The target is a nitrate reductase sequence from the Terrabacteria group, possibly a single domain of the protein, and the binder is a 115-residue nanobody (VHH).

Target sequence: MIVNPGGSSNPENAGRIREIKQWVSEKLSLSDETTVMVTELRCTEPGCPPLETVIAIMEPEKPLQQHKIHKPVVEVEIEDILDIAGERTPGD

Starting nanobody: QVQLQESGGGLVQPGGSLRLSCAASGSISRYLFLGWYRQPPGKQREWVATIAYNDETAYADSVKGRFAISRDNAKNTVYLQMNDLKPEDTAVYYCNASALSEESWGQGTQVTVSS

Computed backbone of the complex, before any changes:
Amino acid sequence: MIVNPGGSSNPENAGRIREIKQWVSEKLSLSDETTVMVTELRCTEPGCPPLETVIAIMEPEKPLQQHKIHKPVVEVEIEDILDIAGERTPGD
Amino acid sequence: QVQLQESGGGLVQPGGSLRLSCAASGSISRYLFLGWYRQPPGKQREWVATIAYNDETAYADSVKGRFAISRDNAKNTVYLQMNDLKPEDTAVYYCNASALSEESWGQGTQVTVSS
């Protein structure tokens, strides 16, 4: 299991985290009762990207949903969020 | 196989407090998210609180300011401190542990808030 200590309080991360939460809520049309958490995960395996972003979505009637973006928080763009919205369609 | 067991439920008067515990059969430090859900009588299960591996917490609006989630990795235990309890908090409370490829649920513990 990959759980690393890390995640310093970086002001740039905090601002981008707020943007990502807003993008997720708006682009996935989430209800006001839905909570979104955004966290940065450090990968310790060789050849792995050093930082990845995990988005967790807590909806009242569903189990927790997780989406991983293979970028650090500061590199996440709105296109990545739109890709998550597209992935909600069954497929490969 | 990780098993979760809730305890600490019971009958309490409005305004009272309870502390729920969720004991895990193995390490909880490997889970990205640990949480509590509840199922009120005749209603669907609803999310209550979550604590992430970095100790960030989130709460449903209905419990903010009254409930607090915490964990003790050394004891492999997750806690839910419930204060200022109301009849609306009556439910079976479930513990959940989630990682990217792994999810576990407890069996539930009954909380009843009644005069």

The site spans target strand residues T35, M37, T39, E40, L41, E52, V54, A56, M58, Q66 and K68, plus the loop from E59 to L64. Numbering is sequential along each chain, without an antibody scheme. All structures and binding outcomes here were computed, and none was measured.

## Step 1: L32I+F33S

In the binder's CDR1, L32 grazed target V3, L41 and Q66, while F33 packed against M37, V54, A56, L64 and Q66. The pair was predicted to hurt binding, so the starting sequence remained the working design. The variant could not be placed reliably. Replacing a large ring with serine probably left that mostly hydrophobic patch uncovered, though this step could not separate the mutations.

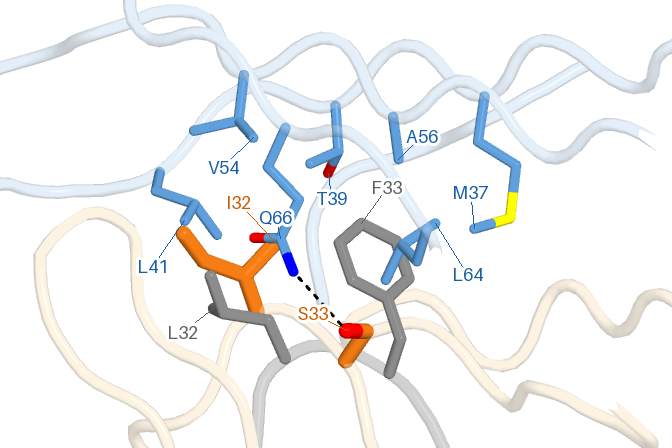
L32I+F33S near target M37, L41, V54 and L64, with old side chains gray, new ones orange and target residues blue. Dashes in these pictures mark polar contacts in a single prediction; the text counts only contacts that most of the models share.

## Step 2: N54S+L100G

Binder N54, in CDR2, brushed target T39, and L100, in CDR3, rested against K68. According to the prediction, the variant bound about as well as the working design, and it was not kept. S54 still brushed T39, G100 made a backbone hydrogen bond to Q66, and binder F33 gained packing on T39. These gains may have offset the lost leucine contact.

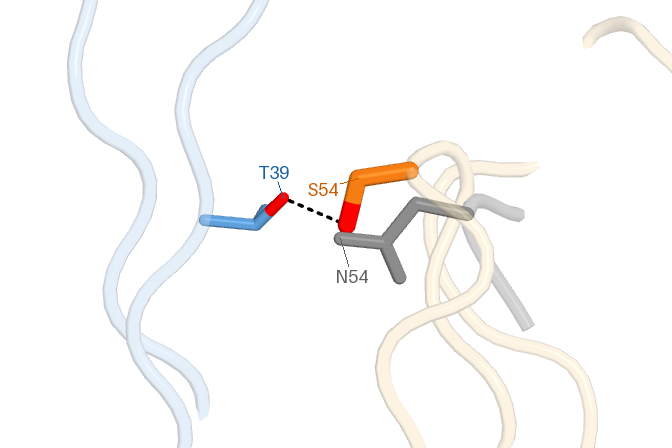
N54S beside target T39.

## Step 3: R30Y+S98Y

Binder R30, in CDR1, lay lightly against target M1 and V3, and S98, in CDR3, hydrogen-bonded to Q66. Predicted binding stayed roughly level, and the working design stood. The model was unsure of the pose, leaving the role of either tyrosine unknown.

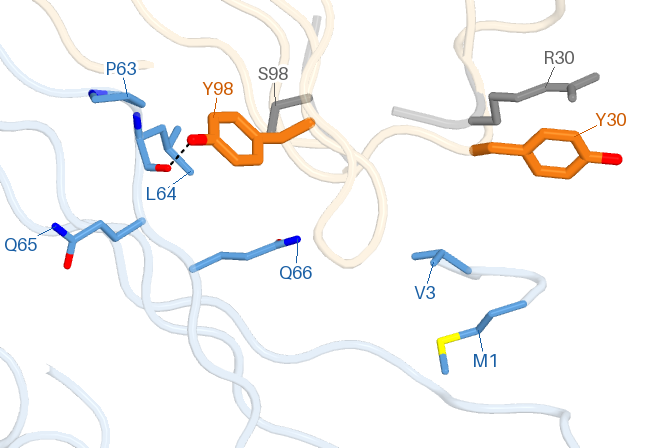
R30Y+S98Y with target M1, V3 and P63 to Q66.

## Step 4: F33V

This mutation changed only the binder ring lying across target M37, V54, A56, L64 and Q66. F33V appeared to impair modelled binding and was dropped. No dependable pose emerged. Since valine is also hydrophobic, the patch probably needed phenylalanine's reach or flat shape as well.

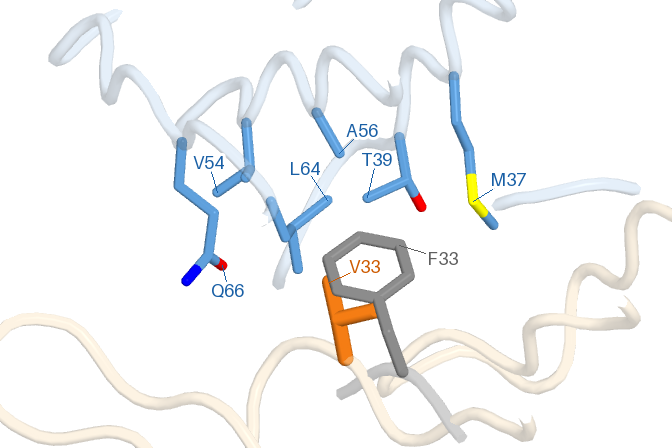
F33V facing target M37, V54, A56 and L64.

## Step 5: E56S

Binder E56, in CDR2, packed against target M37. The E56S variant was expected to bind less tightly than the working design and was set aside. Its placement was uncertain, but serine removed both length and negative charge, and either loss could have mattered.

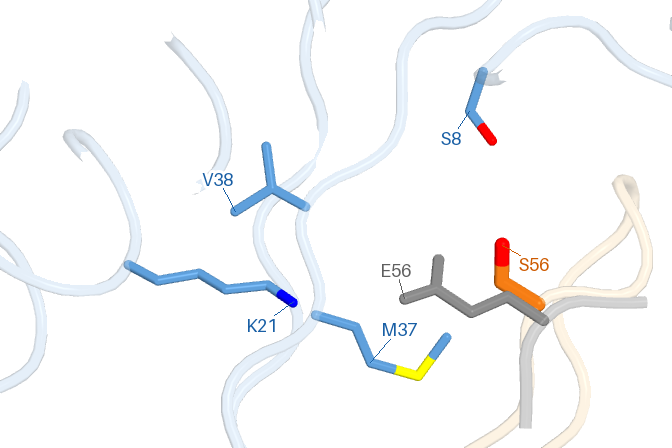
E56S near target K21 and M37.

## Step 6: A52V+Y53R

In CDR2, binder A52 skimmed target M37, while Y53 packed against V3 and L41 and hydrogen-bonded to the E40 backbone. Computed binding was essentially unaltered, and neither mutation was retained. With no trustworthy pose, there were no contacts to explain the tolerance.

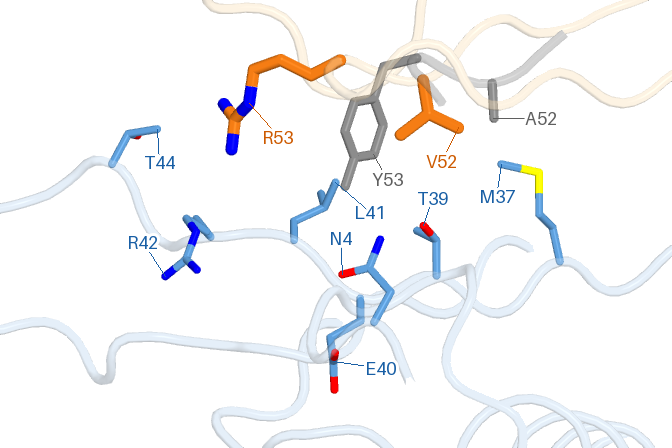
A52V+Y53R near target M37, T39, E40 and L41.

## Step 7: L32I+Y53H

Binder L32 had only glancing contact with target V3, L41 and Q66, and Y53 reached V3, L41 and the E40 backbone. Together the mutations were predicted to help binding, and the variant became the working design. I32 packed against L41, and H53 hydrogen-bonded to T39. A branched hydrocarbon beside a compact polar ring plausibly suited this mixed strand surface, although neither mutation could be credited alone.

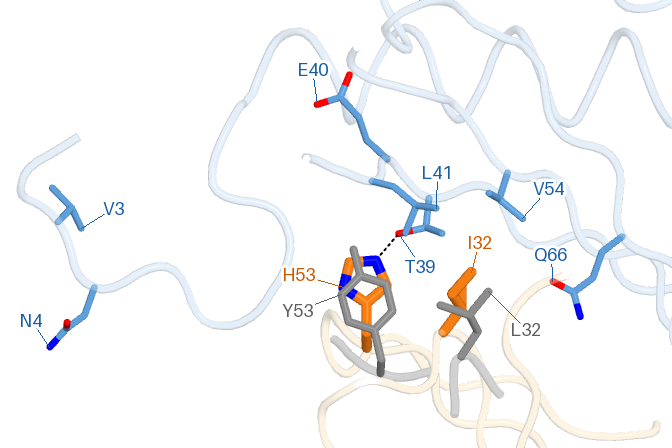
L32I+Y53H with target T39, E40, L41 and V54.

## Step 8: A52L+H53Q

Binder A52 sat at the edge of target M37, and H53 held the hydrogen bond to T39. The prediction had this variant binding worse than the working design, so it was discarded. Its pose was unresolved. Leucine may have crowded the strand, or flexible glutamine may have held T39 less well than the ring.

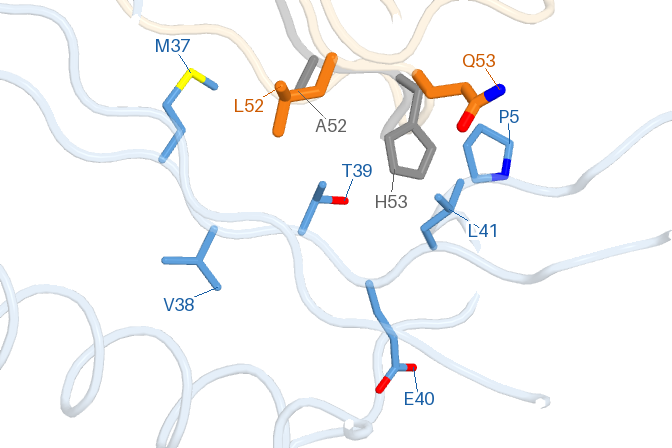
A52L+H53Q along target M37 to L41.

## Step 9: S98V+A99S

In CDR3, binder S98 hydrogen-bonded to target Q66, which A99 now touched only faintly. Predicted binding rose, and both mutations were carried forward. V98 merely grazed Q66, but S99 bonded to it through the backbone. Binder Y37 gained a hydrogen bond to the target L64 backbone and L100 gained packing on L41, while F33 lost its packing on M37 and Q66. The benefit may therefore have come from a resettling of the whole interface.

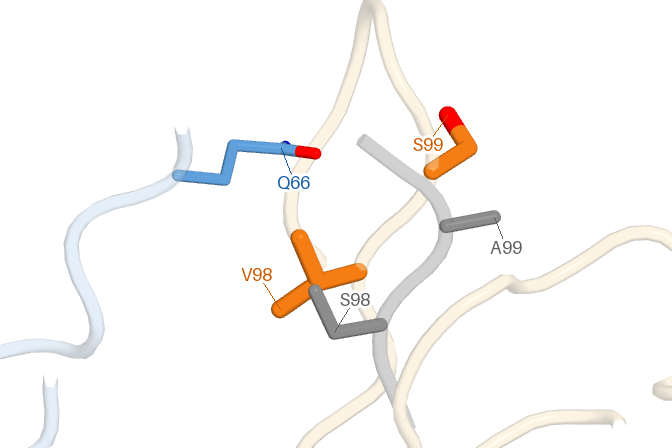
S98V+A99S beside target Q66.

## Step 10: I32E+D55L

Binder I32 packed against target L41 and V54, whereas D55, in CDR2, had no lasting target contact. The pair appeared to impair modelled binding severely and was rejected. No reliable pose was found. Forcing a carboxylate against hydrophobic side chains was the likelier cause, though D55L could have disturbed its loop.

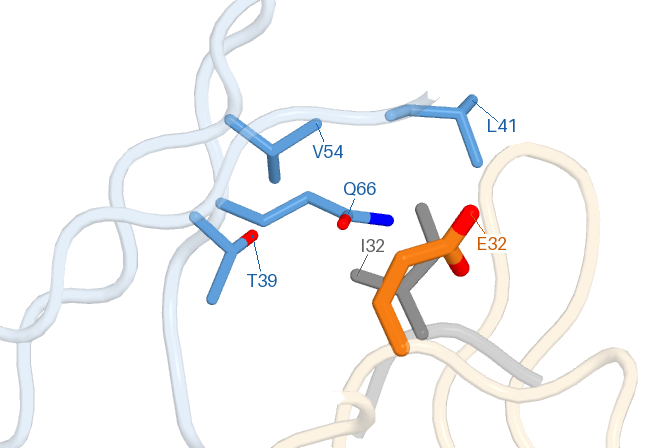
I32E near target T39, L41, V54 and Q66.

## Step 11: E56D

Binder E56 now formed a salt bridge with target K21 and packed against M37. The E56D variant was expected to bind more tightly, and it became the working design. D56 only brushed M37, with no salt bridge evident, so the contacts did not explain the gain. Set beside E56S, the result suggested that negative charge mattered more than length.

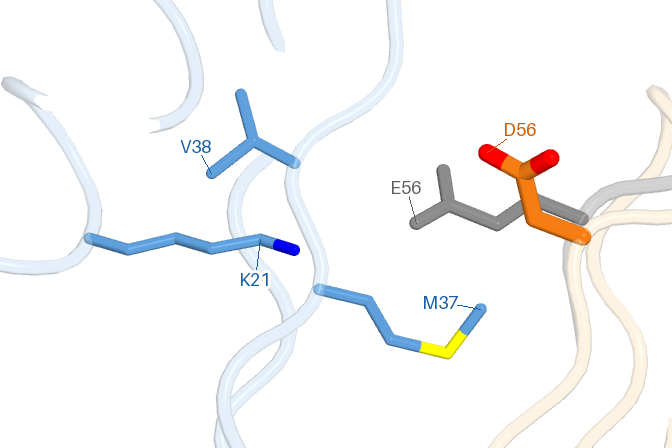
E56D near target K21, M37 and V38.

## Step 12: A52D

Binder A52 still made only slight contact with target M37. Weaker binding was computed for A52D, and alanine stayed. D52 packed against M37 and T39, and binder N54 gained a hydrogen bond to T39. The cost of stripping water from a carboxylate beside methionine probably outweighed those additions.

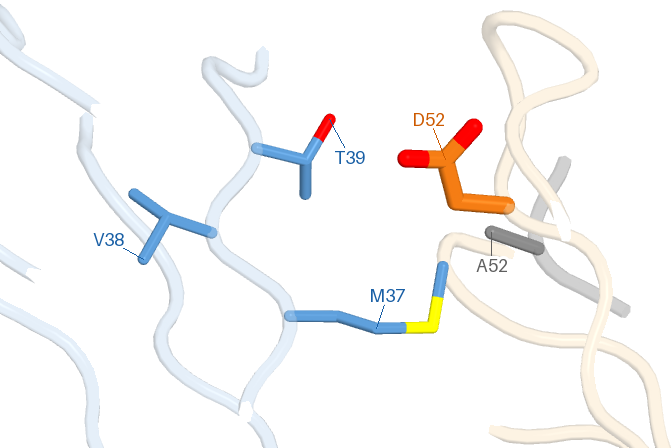
A52D against target M37, V38 and T39.

## Step 13: N54L+S101K

Binder N54 lightly touched target S8 and T39, and S101, in CDR3, had no consistent target contact. The pair was predicted to hurt binding greatly and was not kept. L54 skimmed T39 and E40, K101 found no steady partner, and binder H53 lost its hydrogen bond to T39. Leucine may have distorted the CDR2 turn that positioned the histidine.

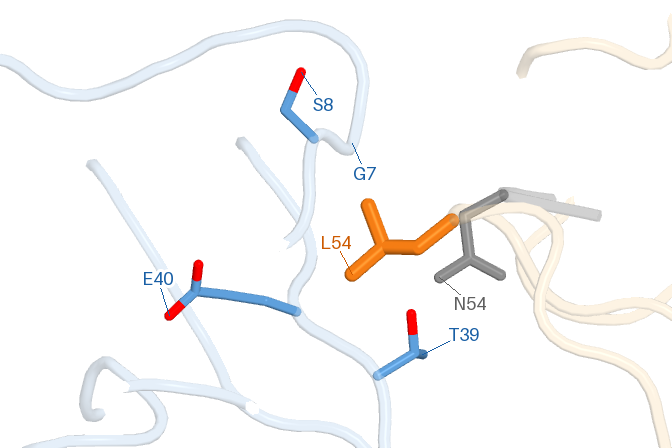
N54L near target S8, T39 and E40.

## Step 14: S101K+E103S

In CDR3, binder S101 had no stable target partner and E103 grazed target P63. According to the prediction, this variant bound better, and it became the working design. Neither new residue held a steady contact, leaving the gain structurally unexplained. Making the binder less negative may have suited this acidic target. The presence of K101 here also pointed to N54L as the main problem in step 13.

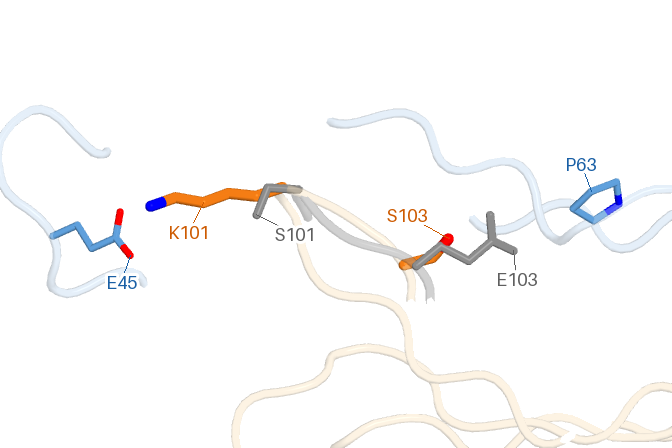
S101K+E103S with target E45 and P63.

## Step 15: F33L+L100M

Binder F33 covered target T39, V54, A56 and L64, and L100 lay against L41 and K68. Predicted binding dropped sharply, and the working design was unchanged. The variant could not be positioned with confidence. Losing the ring was the likelier cause, given that F33V alone had fared worse and position 100 had accepted glycine in step 2, but L100M could not be cleared.

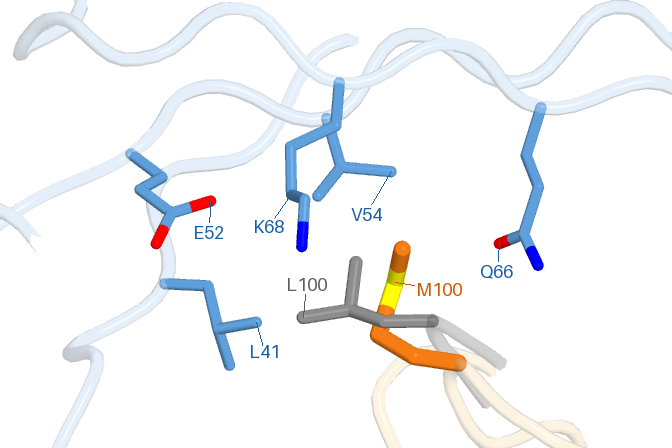
L100M near target L41, V54 and K68.

## Step 16: H53F+N54H

Binder H53 packed against target T39 and L41 and hydrogen-bonded to T39 and the E40 backbone, while N54 brushed T39. The pair appeared to impair modelled binding and was dropped. F53 kept the packing but lost the hydrogen bonds. H54 packed against and bonded to T39, which apparently did not make up for the loss.

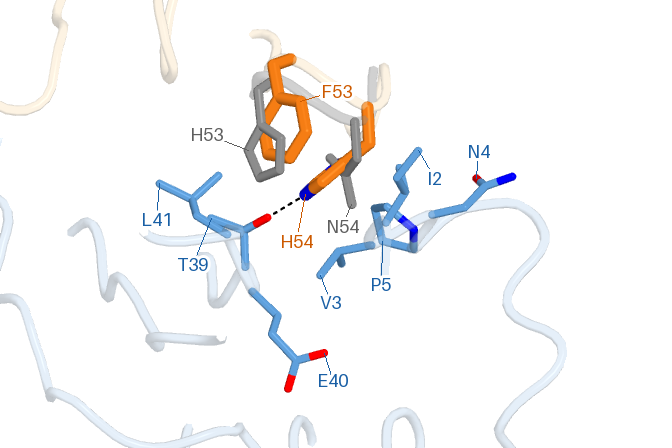
H53F+N54H with target T39, E40 and L41.

## What the predictions favored

The best design came from step 14 and carried L32I+Y53H+E56D+S98V+A99S+S101K+E103S. It was predicted to bind far better than the start, with a confidently modelled interface.

Final nanobody: QVQLQESGGGLVQPGGSLRLSCAASGSISRYIFLGWYRQPPGKQREWVATIAHNDDTAYADSVKGRFAISRDNAKNTVYLQMNDLKPEDTAVYYCNAVSLKESSWGQGTQVTVSS

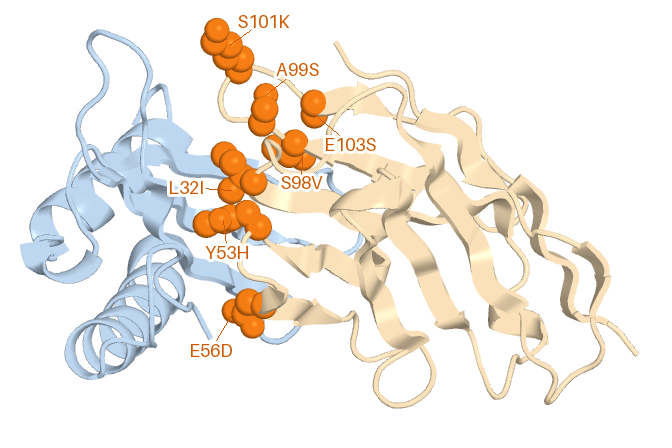
The final complex, with the target pale blue, the binder pale orange and the side chains that differ from the start as orange spheres.

The predictions favored a hydrophobic center: binder F33 over target T39, V54, A56 and L64, with I32 and L100 against L41. Beside it, they favored a polar ring, H53, bonding to T39 and the E40 backbone, while binder S99 reached Q66 through its backbone. Several unmutated binder residues completed the interface: W47 on target T35, M58 and the P60 backbone, Y37 on P63 and the L64 backbone, and T50 and A58 on M37. Binder E46 remained close to target E61, a possible repulsion that was never tested.

Around this core, the predictions favored aspartate at binder position 56 and a less acidic CDR3. They argued against shrinking F33 or placing aspartate at 52 or serine at 56. Less certainly, because these mutations came in pairs, they disfavored glutamate at 32, leucine at 54 and changes that cost H53 its hydrogen bonds.